# Side-chain swaps in a nanobody against a HigA antidote protein

A binder at this site must cover nonpolar helical surface while accommodating the acidic and basic side chains around it. The target is a HigA-family addiction module antidote protein from Bacteroidales, and the binder is a nanobody. All structures and changes in binding described here are predicted, not measured.

Target sequence: MNELTAYIPTHPGAVIKEELEYRQISQKKFAELVSMPYSMLNEILNGKRPVSAEFALSVEAALGISADLLGRMQTRYNFTLARKDQKTLARLDAIRNICASLL

Starting nanobody: QVQLQESGGGSVQAGGSLRLSCVASGSTSPAQQTDWYRQAPGKQRELVAGIIGHAYKRYGDFVKGRFTISRDNAKNTVYLQMDSLKPEDTAVYYCAAEYRLPDGGIATYWGHGTQVTVSS

In silico complex, binder last:
């Protein structure tokens, strides 16, 4: 099959990245503003590292994007990827089998 | 209290274009997220397009490429430009906007909808 084109959920870092580009704020300058190493910020903005609550609050303070919105997006992203991961699915099946035998 | 009003709907022939507007009133801050949904009779409501902040845009799979969401910050208005319309796009189109409230809560407001009808 061709594979289904998997729906890839939006990582909240993409929202932040596009907002910075819109405002013409470099990632390097934004890393300084929020007291974060540039490499860590870059990873967040490219979806390689999660948006933490503390960072989401810093983004809200700096750019006005709701920290709650960013947190909900991160949670949806995490679960969507985990539910598609075959190793996770196999582990969940094993857990269900073990727990069923405990009834 | 925020109120959303859609406009710009109507009837067009297949291949035509329409521009929907969603004007918000009653808020001193911009919406954190504004989305367009549509619902045809007998079908589930589905996301058409959304905008988060000033720049991040998303589209339902079926409309990518034909529709464009945008916002005019000065007018507190979000637009949906719909091109290359098909009869299957016939539906009531709603805007929905999410706001952070002063107490830290989140509220979503919906407009009343605008009808779009595309004839073959």

Numbering is sequential along each chain, with no antibody scheme applied. Initially, the binder's CDR1 meets target S66 and L69, CDR2 covers a patch including target V15, E19 and Y22, and CDR3 forms salt bridges with target E60 and R72. Each trial is made from and compared with the working design, the best one so far.

## Trial 1: G104H

The G104H variant, altered in CDR3, is predicted to bind about as well as the working design. Glycine only grazes target D68, and histidine finds no lasting partner. The binder shifts, giving up some CDR1 contacts with target S66 and L69 while its Q32 gains one with L69. The swap is not kept.

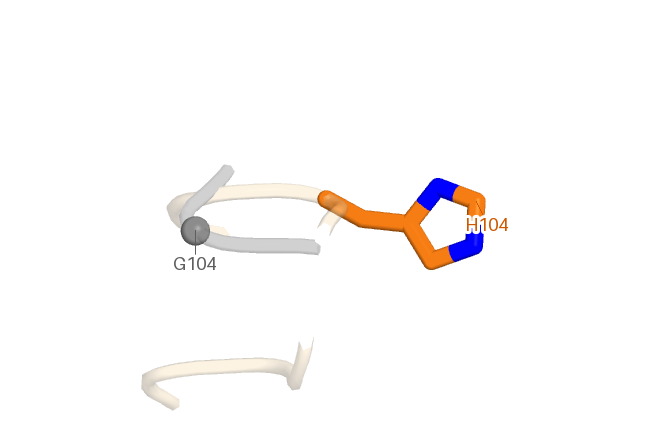
G104H, with the old binder laid onto the new pose, the old residue gray and the new orange; target residues, blue elsewhere, are too distant to draw. Throughout, dashed lines are the polar contacts of just the one model drawn; the description keeps to bonds found in a majority of the models.

## Trial 2: Y56M

Y56M in CDR2 is predicted to be unfavorable for binding. Methionine lies against target T10, A14, V15 and E18 as tyrosine does, but lacks the hydrogen bond to T10. The cost could reflect either the missing hydroxyl or the loss of a broad, rigid ring. Y56 stays.

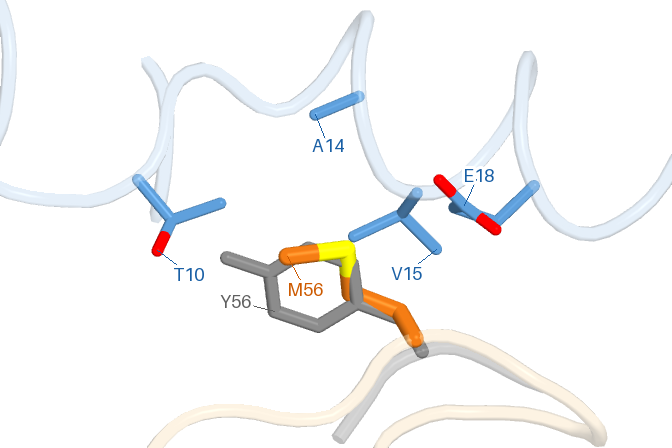
Y56M beside target T10, A14, V15 and E18.

## Trial 3: A55G

Under A55G in CDR2, predicted affinity moves sharply downward. Alanine rests against target E18 and Y22, whereas the glycine variant cannot be placed reliably. Removing the methyl group probably both sacrifices that packing and loosens the loop, and the swap is dropped.

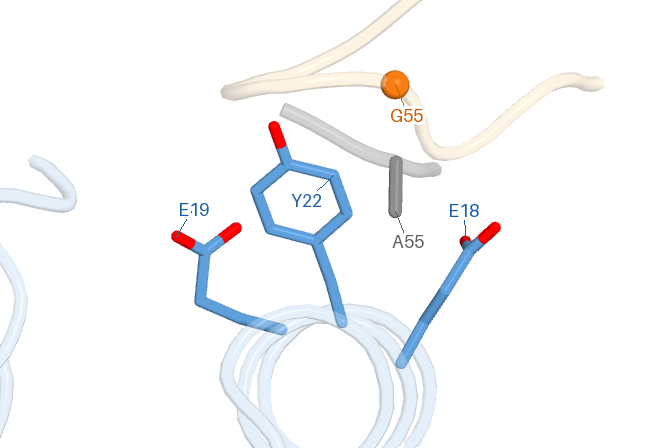
A55G near target E18, E19 and Y22.

## Trial 4: A55Q and Y56F

The variant with A55Q and Y56F is a weaker predicted binder than the working design. Glutamine retains contact with target Y22 but loses E18. Phenylalanine preserves the ring's packing without the hydrogen bond to target T10. Either CDR2 change could be responsible, and neither is kept.

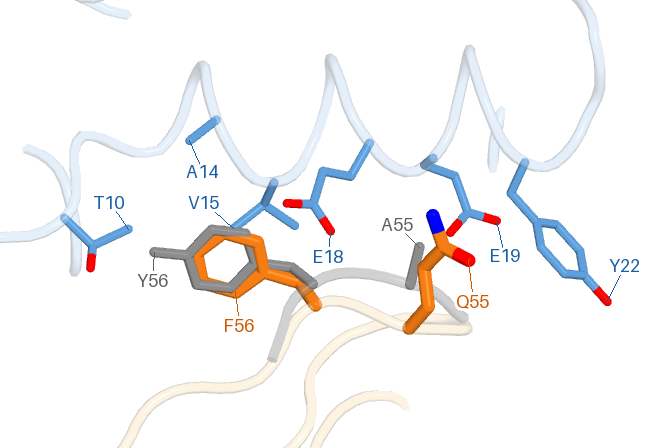
A55Q and Y56F with target T10, V15, E18 and Y22 among their neighbors.

## Trial 5: I52T

I52T in CDR2 is computed to be unfavorable for binding. Isoleucine sits among target V15, L69 and M73; threonine reaches V15 and L69 only, and the binder shifts. A hydroxyl is probably a poor match for these nonpolar neighbors, which cannot replace the water it gives up. I52 stays.

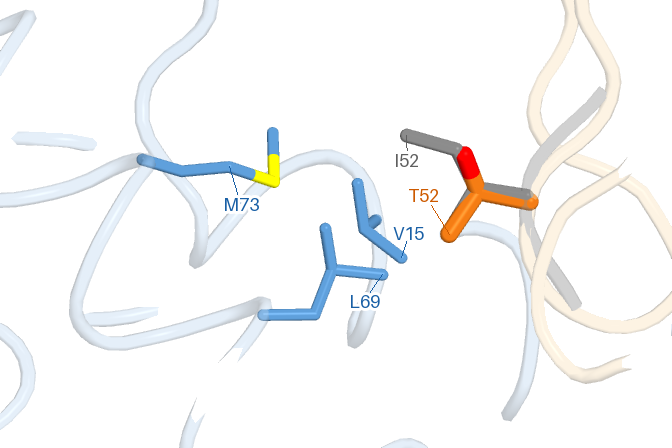
I52T among target V15, L69 and M73.

## Trial 6: E98R and G104V

Under the CDR3 swaps E98R and G104V, modelled affinity moves downward. The salt bridge from binder E98 to target R72 disappears, and the arginine engages target E60, G64 and S66 instead. Binder V104 has no stable partner. Charge reversal may drive the accompanying shift in pose, which costs CDR1 contacts with target S66 and L69 despite gains elsewhere. Both swaps are dropped.

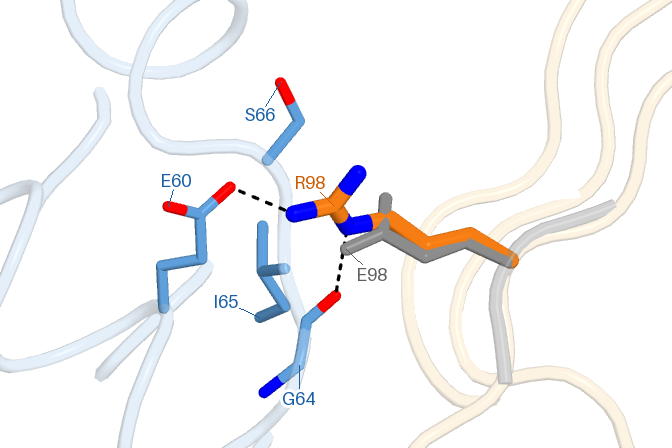
E98R near target E60, G64, I65 and S66, with the old binder laid onto the new pose.

## Trial 7: I52L and E98K

The I52L and E98K variant is predicted to be a much weaker binder than the working design. No dependable complex emerges. Leucine branches differently and may fit target V15, L69 and M73 poorly, while lysine puts positive charge where glutamate paired with target R72. These effects cannot be separated, and neither swap is kept.

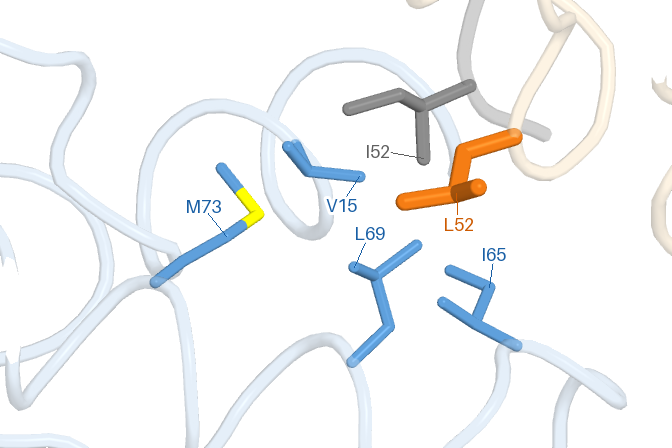
I52L with target V15, I65, L69 and M73.

## Trial 8: G53A

G53A in CDR2 is predicted to be strongly favorable for binding. Glycine only brushes target E19, whereas alanine settles against target I65. The methyl plausibly fills a small nonpolar gap and steadies the loop. Binder Q32 also gains a hydrogen bond to the target G64 backbone, and binder R100 meets target S66, although binder E98 now lies near the like charge of target D68. G53A enters the working design.

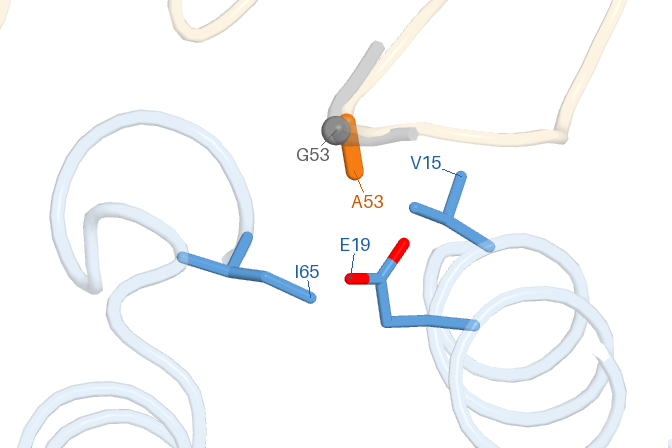
G53A beside target V15, E19 and I65.

## Trial 9: H54K and R58E

Under H54K and R58E, both in CDR2, predicted affinity falls steeply. Histidine hydrogen-bonds to target E19 through both backbone and side chain, and leans on target Y22. Lysine might seem suited to E19, and R58E removes a positive charge near target R76, yet the variant has no convincing placement. Histidine's shape may matter more than charge pairing, though this trial cannot isolate it. Both swaps are dropped.

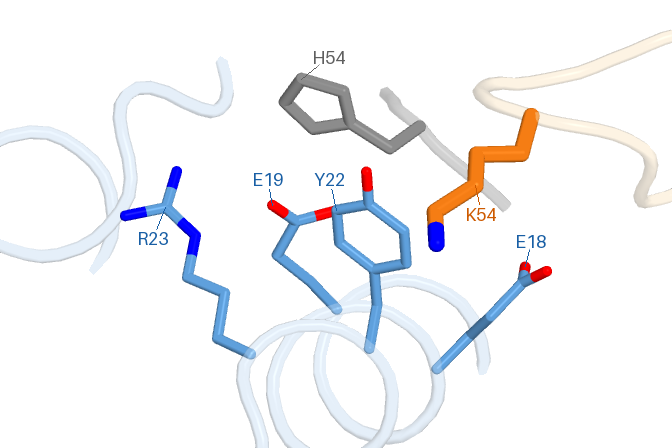
H54K near target E18, E19, Y22 and R23.

## Trial 10: Q33A, H54R and R100A

The variant carrying Q33A, H54R and R100A, one swap per CDR, is a far weaker binder by prediction. Binder R54 forms a salt bridge with target E19, but neighboring binder A55 loses target E18 and Y22. Binder A33 scarcely reaches target L69, and A100 gives up target E60 and S66. New contacts, including some with target Y7, apparently cannot compensate. None of the swaps is kept.

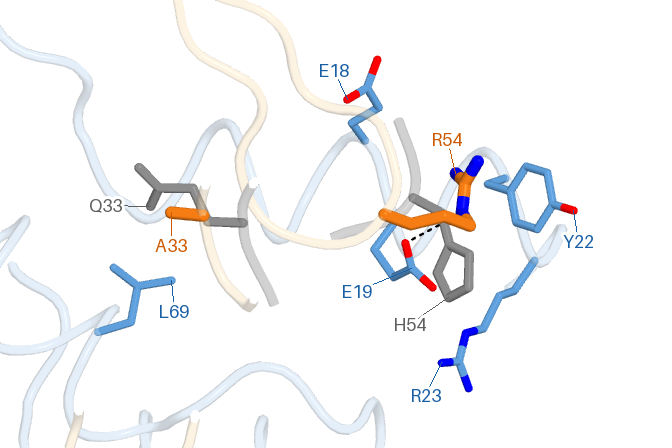
H54R and Q33A with target E18, E19, Y22, R23 and L69.

## Trial 11: Q32Y, H54K and R100K

Together, Q32Y, H54K and R100K are predicted to be very unfavorable for binding. The variant's position is too uncertain for new contacts to be read. In CDR1, tyrosine may be unable to reproduce glutamine's hydrogen bonds to the backbone of target G64 and S66. Replacing binder H54 again coincides with a large loss, which is suggestive without being proof. The working design is unchanged.

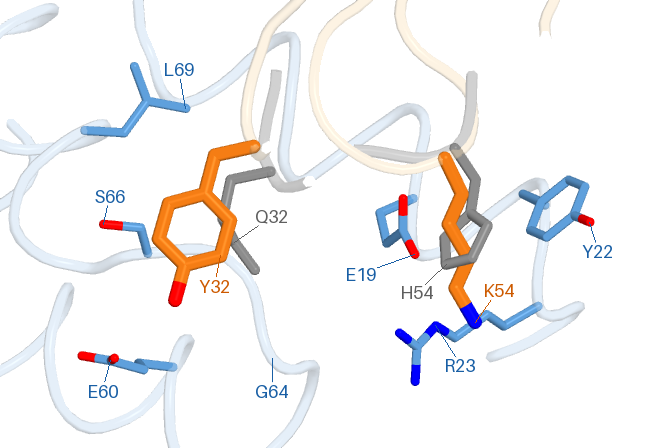
H54K and Q32Y with target residues including E19, Y22, G64 and S66.

## Trial 12: R100M and G104R

Under R100M and G104R in CDR3, predicted affinity moves upward. Methionine still lies against target E60 and S66, without the salt bridge, and binder R104 has no consistent partner. Binder E98 is no longer close to target D68, which may ease repulsion, but the contacts otherwise explain little. Both swaps are carried forward.

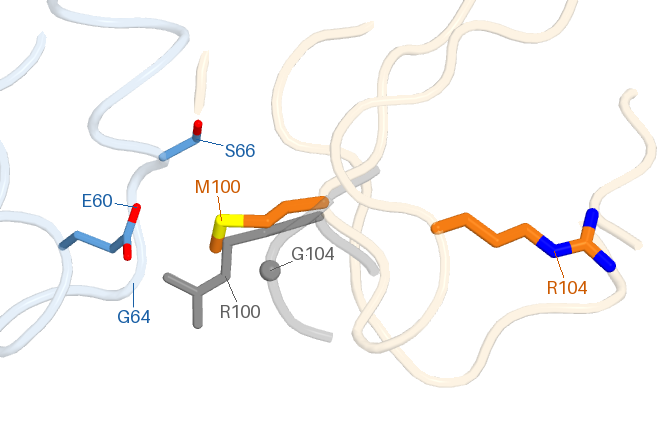
R100M and G104R with target E60, G64 and S66.

## Trial 13: R58I

The R58I variant, set against the working design, is a roughly equivalent predicted binder. At this CDR2 position arginine has no steady partner, and isoleucine merely skims target T10. Binder Y56 loses its hydrogen bond to T10 without evident cost, suggesting that this bond contributes little. R58 stays.

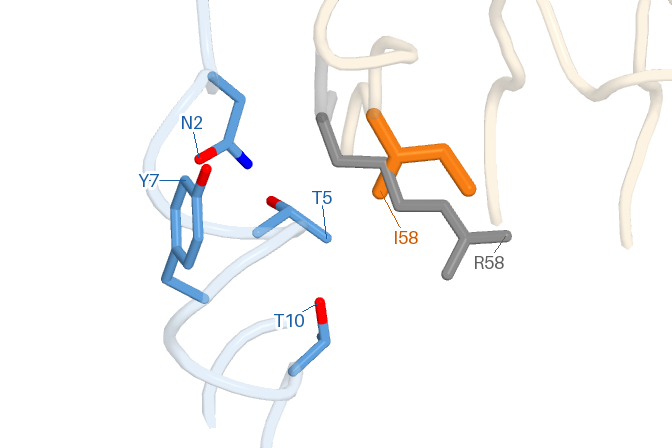
R58I near target N2, T5, Y7 and T10.

## Trial 14: A55V, E98V and T108D

A55V, E98V and T108D are jointly computed to be favorable for binding. In CDR2, V55 keeps alanine's contacts with target E18 and Y22. In CDR3, the salt bridge to target R72 passes from position 98, where valine makes only glancing contact, to the previously unengaged position 108.

Binder R104 now pairs with target E60, and binder I106 rests on target L69 and R72, while binder M100 leaves E60 and Y56 loses its bond to target T10. The rearranged CDR3 contacts may explain the gain, but no single swap can be credited. All three are kept.

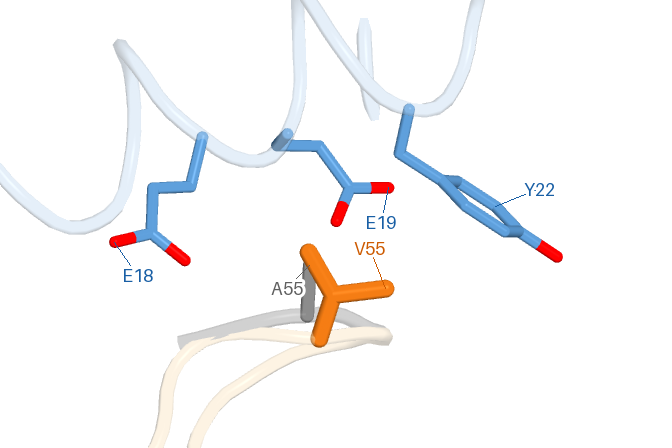
A55V beside target E18, E19 and Y22.

## Trial 15: Y56L, R104M and D108T

Under Y56L, R104M and D108T, expected affinity drops sharply. The swaps remove the CDR2 ring covering target T10, A14, V15 and E18, along with the CDR3 charges paired with target E60 and R72. No reliable binding arrangement remains, perhaps because several anchors go at once. The set is dropped.

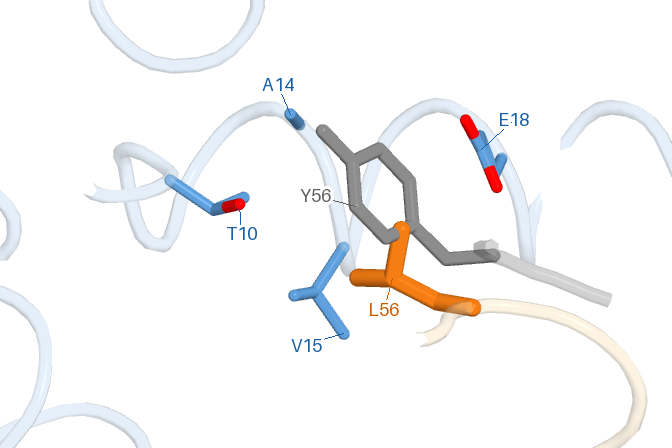
Y56L with target T10, A14, V15 and E18.

## Trial 16: R58F, V98Y and G105K

The R58F, V98Y and G105K variant is modelled as a weaker binder than the working design. Phenylalanine trades the hydrogen bond that binder R58 now makes to target Y7 for packing against target I8. In CDR3, Y98 only grazes target M1, and K105 finds no partner. Binder I106 leaves target L69 and R72 for S66, a possible source of the loss. None is kept.

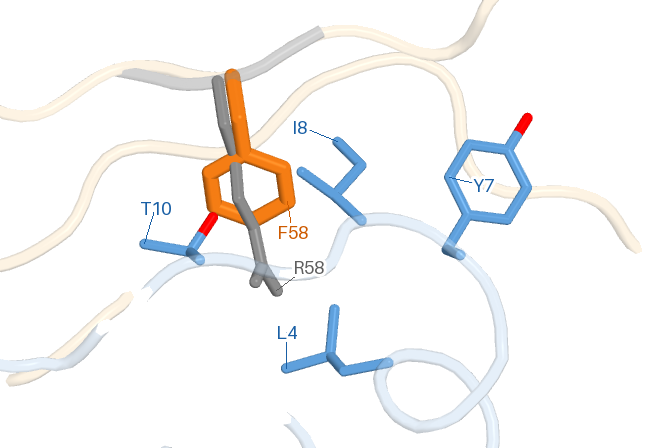
R58F near target L4, Y7, I8 and T10.

## Trial 17: Y56D

Y56D is predicted to be strongly unfavorable for binding. Tyrosine spans target T10, A14, V15 and E18, while the aspartate variant yields no trustworthy pose. A short carboxylate would cover little of this surface, be costly to bury and probably repel E18. Y56 stays.

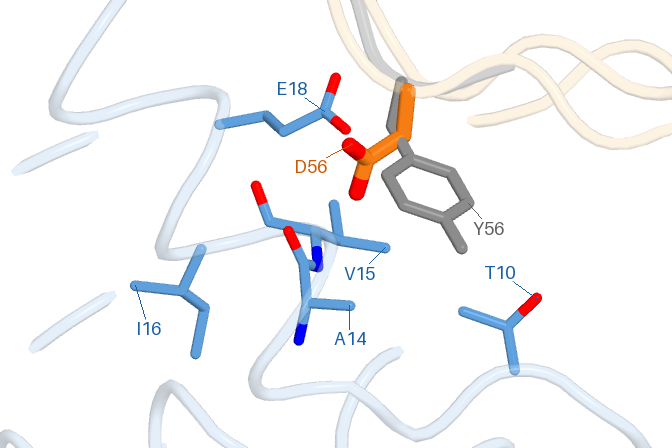
Y56D near target T10, A14, V15, I16 and E18, with the variant laid onto the earlier design's pose.

## Trial 18: I52V

Under I52V, predicted affinity hardly moves. Valine keeps contact with target V15 and loses M73. Similarly sized threonine also loses M73 but fares worse on the earlier design, so nonpolar character seems more important here than reach. The working design keeps I52.

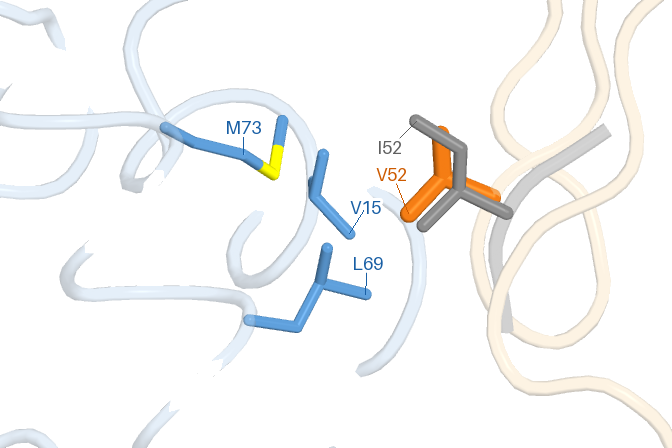
I52V among target V15, L69 and M73.

## The design with G53A, A55V, E98V, R100M, G104R and T108D

The best design combines the swaps from trials 8, 12 and 14. It is predicted to bind far better than the starting nanobody, with a confidently modelled interface.

Final sequence: QVQLQESGGGSVQAGGSLRLSCVASGSTSPAQQTDWYRQAPGKQRELVAGIIAHVYKRYGDFVKGRFTISRDNAKNTVYLQMDSLKPEDTAVYYCAAVYMLPDRGIADYWGHGTQVTVSS

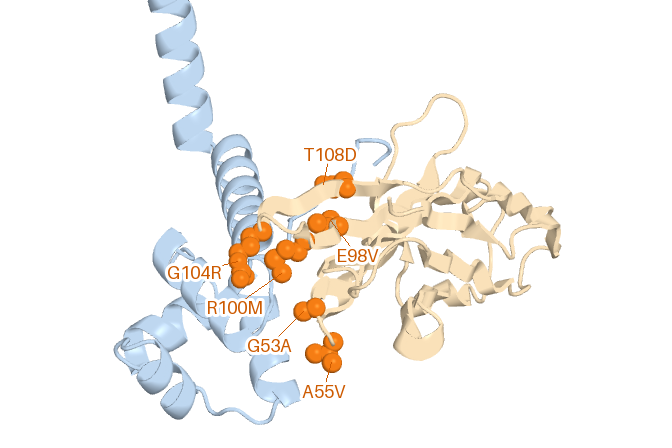
The whole final complex, with the target pale blue, the binder pale orange and side chains that differ from the start as orange spheres.

The predictions favor a closely fitting CDR2. It has isoleucine or valine at 52 against target V15, and alanine at 53 against target I65, the only gain traced to a single swap. Histidine at 54 meets target E19 and Y22, a small nonpolar residue at 55 meets target E18 and Y22, and tyrosine at 56 covers the surface around target A14, apparently mainly through its ring.

In CDR1, the favored design retains Q32 for the backbone of target G64 and S66, and Q33 for target L69. In CDR3, it pairs a positive charge at 104 with target E60 and a negative charge at 108 with target R72, while binder M100 and I106 supply packing. These preferences are less certain because they rest on combined swaps and modelled contacts.

The predictions disfavor threonine at binder position 52, glycine at 55, and methionine or especially aspartate at 56. Combinations that replace H54 or put a positive charge at 98 also lower predicted binding, even when they form a new salt bridge.